Student: Which surface does this 64-residue minibinder cover on its target, galactoside O-acetyltransferase from Bacillota?

Target: MNKYIKAVFCVPLAGIKYAILKLENGKRFSAVFPAIASPLTEITVEGKSELHVGKKLKMHNGSKIRVRKGGKVEIGKNFGMSNGCVVTAYEHIKIGDNVMLGPNVLIYDQDHDYRAEGGVAAMKFKTAPVVIGNNVWIGANTLILRGTTIGGNSVVGGGTVIKGEYPPNSVIIQKRTTEVIKQHDGANQSIT

Starting binder: QHYSREQYRNGFDALVATFSAVGMMSPEKRAEMERAADRIIDSAVRSPNGLRTLLRLFFRKLFQ

Computed backbone of the complex, before any changes:
């Protein structure tokens, strides 16, 4: 199957996904097509929630945007989600223009309220909005926690768990060290 | 599931916009599609599986 035949199938499927979302949600859902969205990507807009996305959205395989009941997601133009990224909103996630997510980046504006009556099973959440400015690059395997603000023109290093307010033009990393705590003497192969 | 006529219209219009944008619908085919819109939407409203009916009739008309 040549690449042009694959593109012909992927674009119509993305169009059908857009049409179903528009059918169900009307003005609560807006996006600018075409966007390439294979069956392996997910866009979910629940209840009276809202999703608004600017031009040139790119969602690679395994990426998901989930807007839960009562939530709102606003995304500017040229937003890219590499493989396995998840954006889930229960309150409000606002992402500016020209934001790129490395693989397996997770963005959440919620956390389970484990102190609520009934514990985690009660499905109660604490929420706080997430704001990401324009021209931000977020490294692979980063987790963005509720209430985080990242100013524009910032870079977040991979493998970062981030919470809090960060000014524009930031380079954000979490340092870590790796230790050899022992070398075992198991079934050795020739090491030379 | 059951959708309103307005919801089926939203879906129909989104399909027309999408397939026009990707070059799969000439201006003549688009006009033909718009003339068929009420009939296709009415059929979806009356159908027990309206979404399937909407998509089937849309694509049948597109590829005629």
């Amino acid at each position: 199957m040549n690449k042009y035949i694959k593109a012909v199938f992927c674009v119509p499927l993305a169009g059908i996904k857009y049409a179903i979302l528009k059918l169900e949600n009307g003005k609560r859902f807006s996006a600018v097509f075409p966007a390439i969205a294979s069956p392996l990507t997910e866009i979910t807009v629940e209840g009276k929630s809202e999703l608004h996305v600017g031009k040139k959205l790119k969602m690679h395989n395994g990426s998901k945007i989930r807007v839960r009941k009562g939530g709102k997601v606003e995304i500017g133009k040229n937003f890219g989600m590499s493989n396995g990224c998840v954006v889930t909103a229960y309150e409000h996630i606002k992402i500016g223009d020209n934001v790129m997510l490395g693989p397996n980046v997770l963005i959440y504006d919620q956390d389970h309220d484990y102190r609520a009556e009934g514990g985690v099973a009660a499905m109660k959440f604490k929420t706080a909005p997430v704001v990401i400015g324009n021209n931000v690059w977020i490294g692979a395997n980063t987790l963005i926690l509720r209430g985080t603000t990242i100013g524009g023109n910032s870079v977040v290093g991979g493998g970062t768990v981030i919470k809090g307010e960060y000014p524009p033009n930031s380079v954000i990393i979490q340092k870590r060290t790796t230790e050899v705590i022992k070398q075992h003497d198991g079934a050795n192969q020739s090491i030379t | 599931q059951h959708y309103s006529r307005e919801q089926y219209r939203n879906g129909f219009d989104a399909l027309v916009a999408t397939f026009s944008a990707v070059g799969m619908m000439s201006p003549e085919k688009r006009a033909e599609m718009e003339r068929a819109a009420d009939r296709i939407i009415d059929s979806a409203v009356r159908s027990p599986n309206g979404l399937r009916t909407l998509l089937r009739l849309f694509f049948r008309k597109l590829f005629q």

Tutor: It covers a largely hydrophobic helical stretch from Val11 to Glu24 of the target, and a loop around Phe33. All structures and outcomes here come from comparing computed predictions, not from measurements.

Student: What happens to binding when the binder carries Ala14Phe and Glu28Lys?

Tutor: Predicted binding deteriorates sharply. Ala14, in the binder's first helix, sits against target Tyr18, Ala19 and Lys22, while Glu28, in the second, has no lasting contact. The variant cannot be placed reliably. A ring may overfill alanine's space, though the substitutions are not separated.

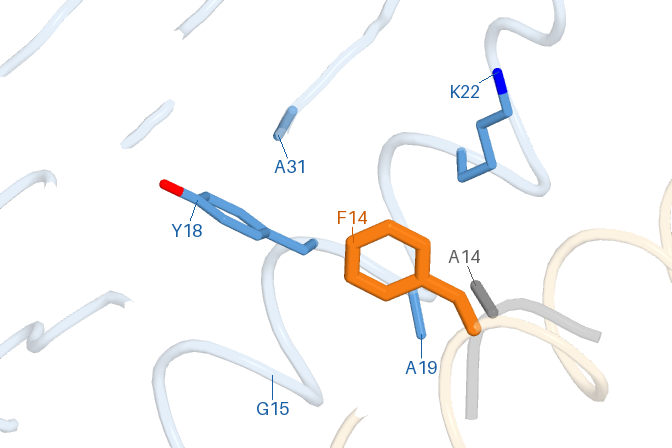
Ala14Phe, with the old side chain gray, the new one orange, and target Gly15, Tyr18, Ala19 and Lys22 blue. The close-ups each come from a single predicted structure, whose polar contacts are dashed; a bond that most other predictions lack is treated as absent in the text.

Student: After Gln1Arg and Ala17Glu, does the binder attach better?

Tutor: Yes, it is predicted to, and this becomes the reference, the design that subsequent substitutions build on. Binder position 1 stays out of the interface. In the first helix, Ala17 has no regular partner, whereas Glu17 rests against target Tyr18 and hydrogen-bonds to it. A carboxylate suits a tyrosine hydroxyl, which may explain the gain.

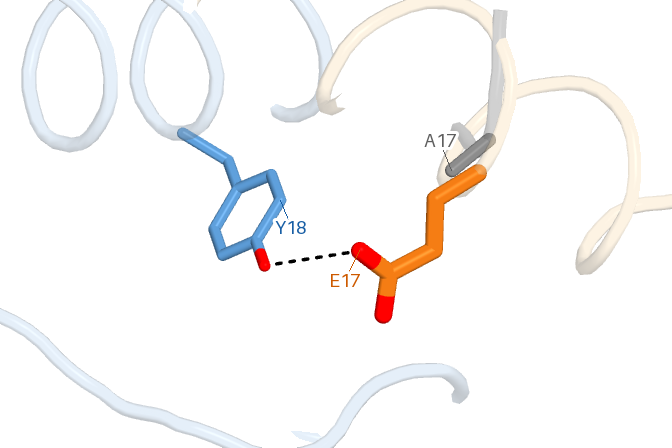
Ala17Glu beside target Tyr18.

Student: What is the effect of Ala14Trp with Phe59Glu?

Tutor: Negative, strongly so, with no dependable arrangement predicted. Tryptophan may crowd the site by target Ala19, and glutamate puts a charge where Phe59, in the binder's third helix, meets the target's nonpolar Ile16. Either could be responsible.

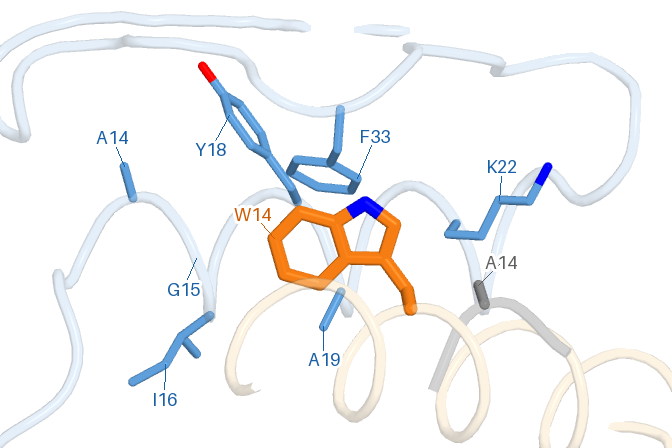
Ala14Trp among target Gly15, Tyr18, Ala19, Lys22 and Phe33.

Student: Is Ala14Phe with Asp38Arg a downgrade from the reference?

Tutor: Yes, a large predicted downgrade. Phe14 keeps alanine's target neighbours, Tyr18, Ala19 and Lys22, but binder Glu17 loses its hydrogen bond. Position 38, in the second helix, engages the target in neither form, so I suspect the ring disturbs how the first helix sits.

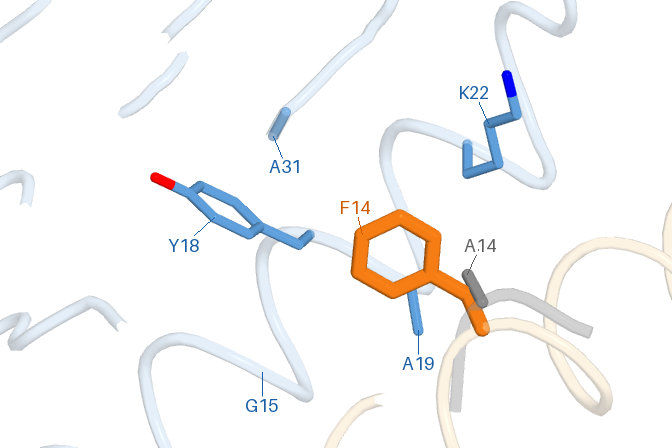
Ala14Phe facing target Gly15, Tyr18, Ala19 and Lys22.

Student: Do Gln7Ile and Ala21Gly make the binder stick better?

Tutor: No, modelled binding is much worse, and the placement is uncertain. In the reference's first helix, Gln7 lies against target Leu23 and Ala21 grazes target Pro34. Branched isoleucine may fit poorly, or flexible glycine may loosen the helix.

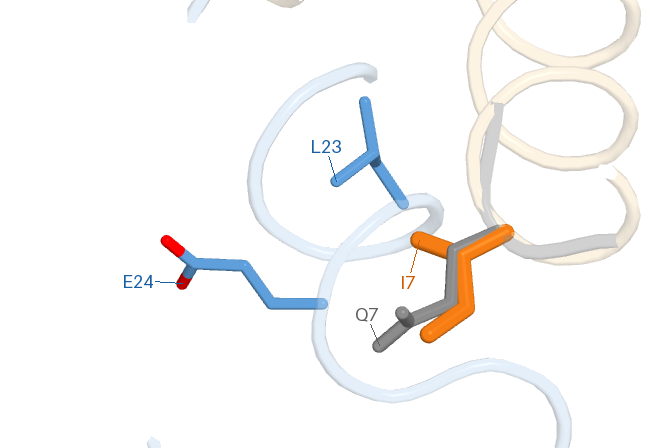
Gln7Ile laid onto the reference's pose, near target Leu23 and Glu24.

Student: Should Ala14Phe with Leu62Met bind worse than the reference?

Tutor: Yes, far worse by prediction, with no convincing complex. Leu62, in the third helix, has no stable target contact. Phe14 has now fared badly with different companions, which suggests crowding against target Tyr18, Ala19 and Lys22.

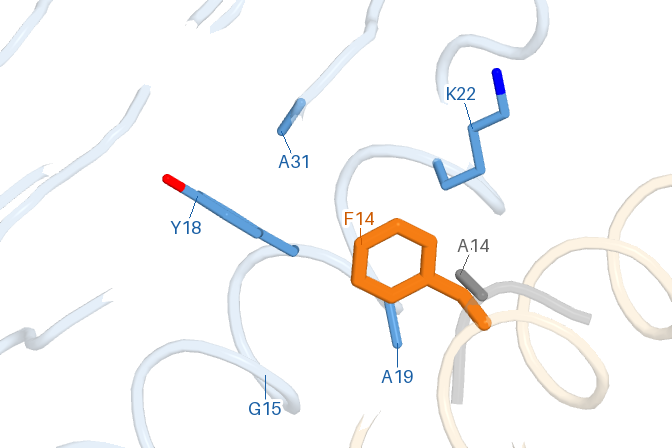
Ala14Phe with target Gly15, Tyr18, Ala19, Lys22 and Ala31.

Student: What happens with Tyr8Leu and Leu54His?

Tutor: Binding is expected to deteriorate greatly. Binder Tyr8, in the first helix, leans on target Leu23, which Leu54 brushes from the third. Shrinking one and making the other more polar may spoil that hydrophobic cover, but the variant's own contacts are unresolved.

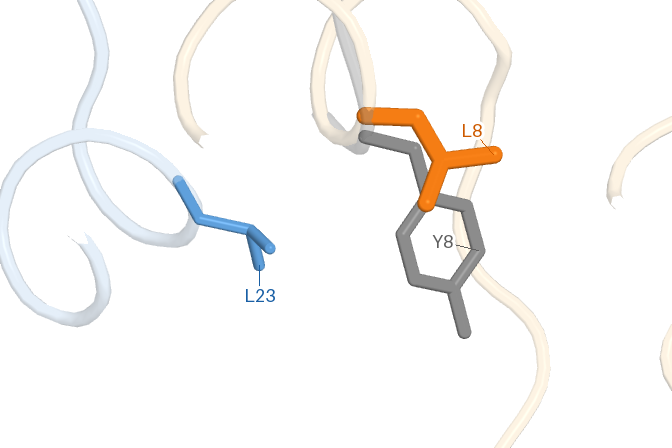
Tyr8Leu next to target Leu23.

Student: Does the binder attach better after Tyr3Arg and Gln7Lys?

Tutor: No, it is predicted to attach far less well, and its position becomes unclear. Tyr3, in the binder's opening loop, covers target Leu23 and Glu24 and hydrogen-bonds to the latter, while Gln7 also meets Leu23. Positive charges might seem suited to Glu24, but apparently they cannot replace that fit.

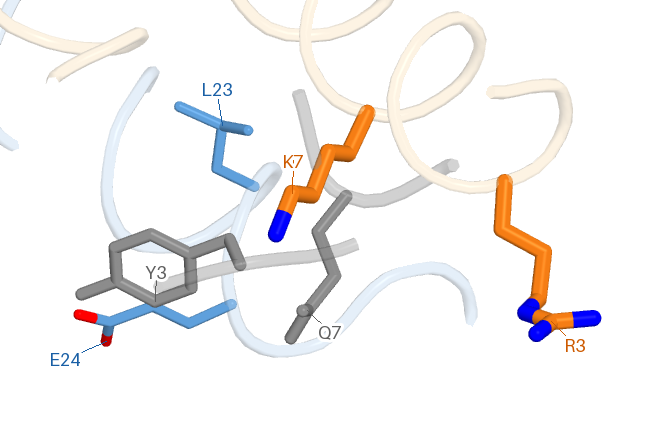
Tyr3Arg and Gln7Lys by target Leu23 and Glu24.

Student: What is the effect of Glu17Val with Val22Ile?

Tutor: About neutral in the prediction, so neither is kept. Val17 gives up the packing and hydrogen bond with target Tyr18. Further along the first helix, the larger Ile22 retains target Val11 and also reaches Phe33. The loss and gain may cancel, or both may be small.

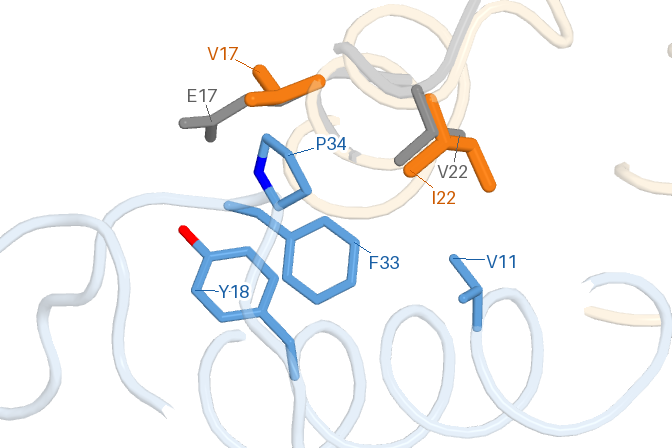
Glu17Val and Val22Ile with target Val11, Tyr18, Phe33 and Pro34.

Student: Does Arg1Asn with Ala14Trp count as a downgrade?

Tutor: Yes, a severe computed downgrade, without a trustworthy pose. Binder Arg1 has no persistent contact to lose, so the likelier cause is again bulk where Ala14 nestles against the target helix.

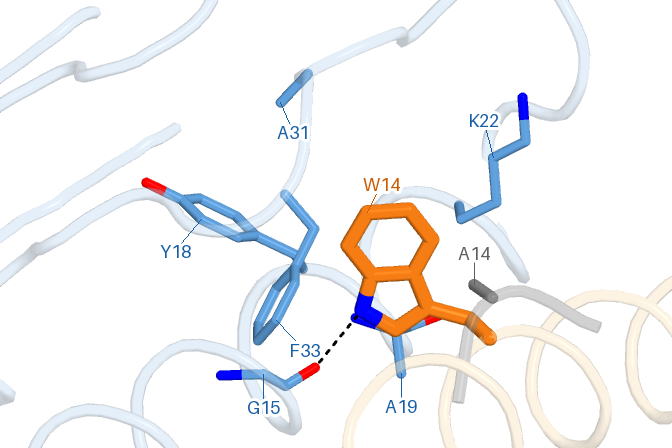
Ala14Trp near target Gly15, Tyr18, Ala19, Lys22 and Phe33.

Student: Do Asn10Phe and Gly11Leu improve sticking?

Tutor: No, they make predicted binding much worse, leaving no clear placement. In the reference's first helix, Asn10 skims target Lys22, Leu23 and Gly26, and Gly11 skims Ala19 and Leu23. Light contact need not mean spare room, and larger side chains may push the helices apart.

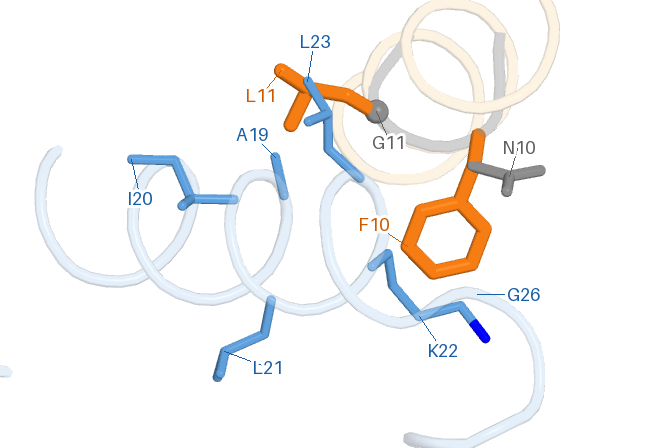
Asn10Phe and Gly11Leu laid onto the reference's pose, by target Ala19, Lys22, Leu23 and Gly26.

Student: Should the Gly11Tyr and Glu17Asn variant bind worse?

Tutor: Yes, it is expected to bind far worse, and its contacts cannot be assigned. Shorter Asn17 may miss target Tyr18, but the Val17 variant tolerates that loss. This points tentatively to the ring replacing glycine opposite target Ala19 and Leu23.

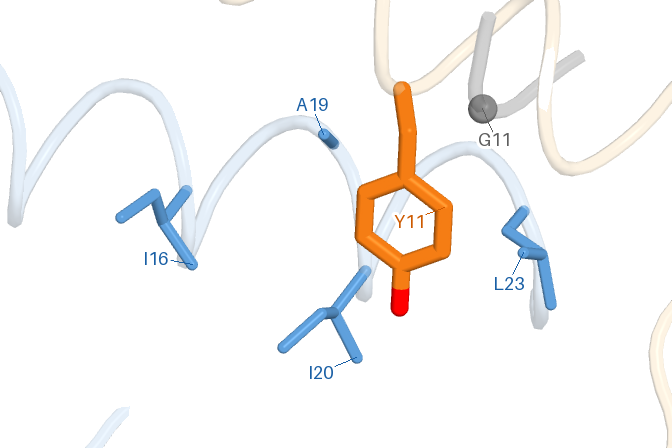
Gly11Tyr among target Ile16, Ala19, Ile20 and Leu23.

Student: What happens when the binder carries Thr18Tyr and Arg39Glu?

Tutor: Predicted binding improves, and both enter the reference. In the first helix, Thr18 rests on target Gly15. The binder's new tyrosine spreads over target Val11, Ala14, Gly15, Tyr18 and Phe33, and hydrogen-bonds to the Val11 backbone. Glycine has no side chain, so it plausibly leaves a hollow for the ring. Binder Glu17 and Ala21 also gain contact with target Phe33, while position 39, in the second helix, stays uninvolved.

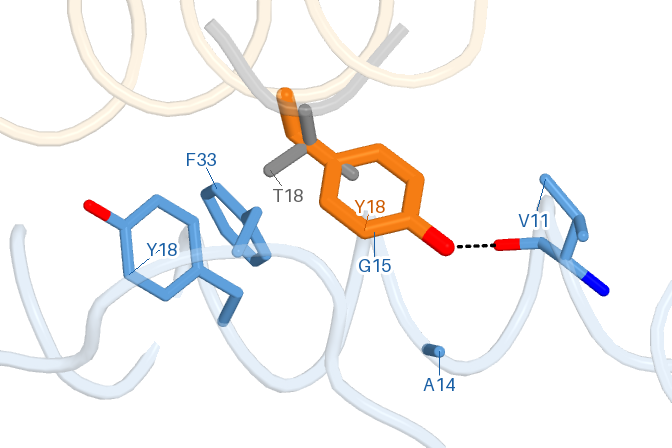
Thr18Tyr with target Val11, Ala14, Gly15, Tyr18 and Phe33.

Student: After Ala14Pro and Leu54Arg, does it attach better?

Tutor: No, far less well as modelled, with no settled pose. Proline can distort the binder helix where it meets target Tyr18, Ala19 and Lys22, and arginine brings charge near the target's hydrophobic Leu23. Either or both may matter.

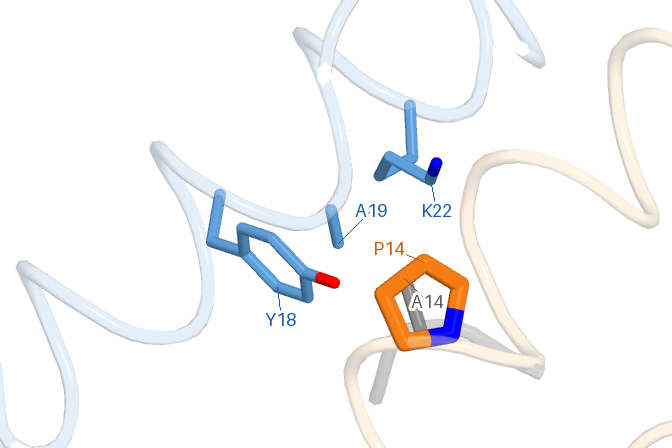
Ala14Pro laid onto the reference's pose, opposite target Tyr18, Ala19 and Lys22.

Student: What is the effect of Tyr8Phe with Tyr18Trp?

Tutor: Negative, by prediction, so the reference stands. Binder Phe8 still meets target Leu23. Trp18 keeps the hydrogen bond to the target's Val11 backbone and most of tyrosine's neighbours, but no longer packs against Val11. Its wider ring may fit less neatly, though the hydroxyl lost at position 8 could also count.

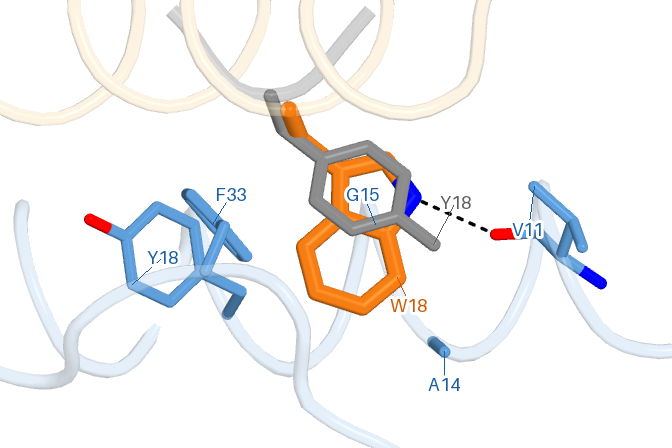
Tyr18Trp amid target Val11, Ala14, Gly15, Tyr18 and Phe33.

Student: Is Pro27Lys with Ser43Leu a downgrade?

Tutor: No, a predicted upgrade, and both are kept. These second-helix positions make no sustained target contact before or after, although binder Ala21 now settles against target Pro34. The contacts do not really explain the gain. Lysine and leucine favor helices, so they may steady the fold.

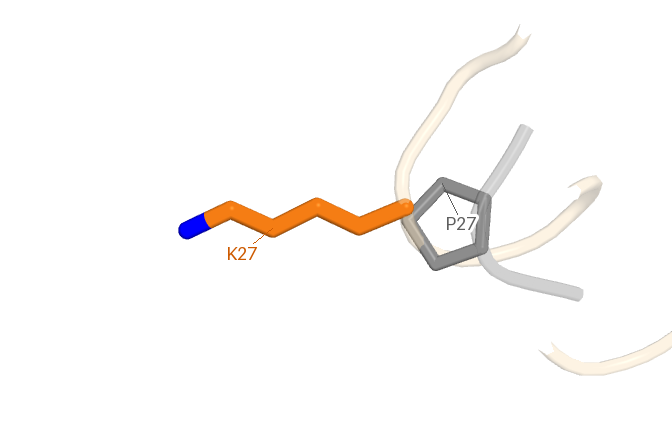
Pro27Lys, with no target residue close enough to draw.

Student: Which design is best overall?

Tutor: The one carrying Gln1Arg, Ala17Glu, Thr18Tyr, Pro27Lys, Arg39Glu and Ser43Leu. Its interface is confidently modelled, and its predicted binding is far better than the starting design's.

Final binder: RHYSREQYRNGFDALVEYFSAVGMMSKEKRAEMERAADEIIDLAVRSPNGLRTLLRLFFRKLFQ

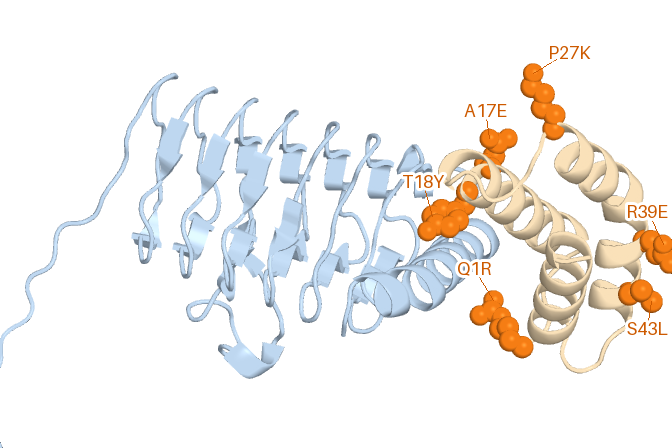
The whole final complex, with the target pale blue, the binder pale orange, and side chains that differ from the start as orange spheres.

Student: What does this target want from a binder?

Tutor: The predictions favor a close, mostly hydrophobic fit along the binder's first helix. Tyrosine at 18 lies over target Gly15 and bonds to the Val11 backbone. Nonpolar Leu15, Phe19 and Val22 meet target Ala19, Pro12 and Val11 respectively, and small Ala21 meets Phe33 and Pro34. Glutamate suits binder position 17, though it ends up against target Phe33 without its earlier hydrogen bond.

Binder Tyr3, Gln7 and Tyr8 surround target Leu23, with Tyr3 also bonding to Glu24, and Asn10 lies against target Lys22. From the third helix, hydrophobic Leu51 covers target Ile20, while Leu55 and Phe59 cover Ile16.

Because the substitutions come in pairs, individual preferences remain inferences. Still, the predictions favor keeping binder Gly11 and Ala14 small, and avoiding proline at 14, new charges around target Leu23 and Ile16, and the loss of the aromatic rings covering them.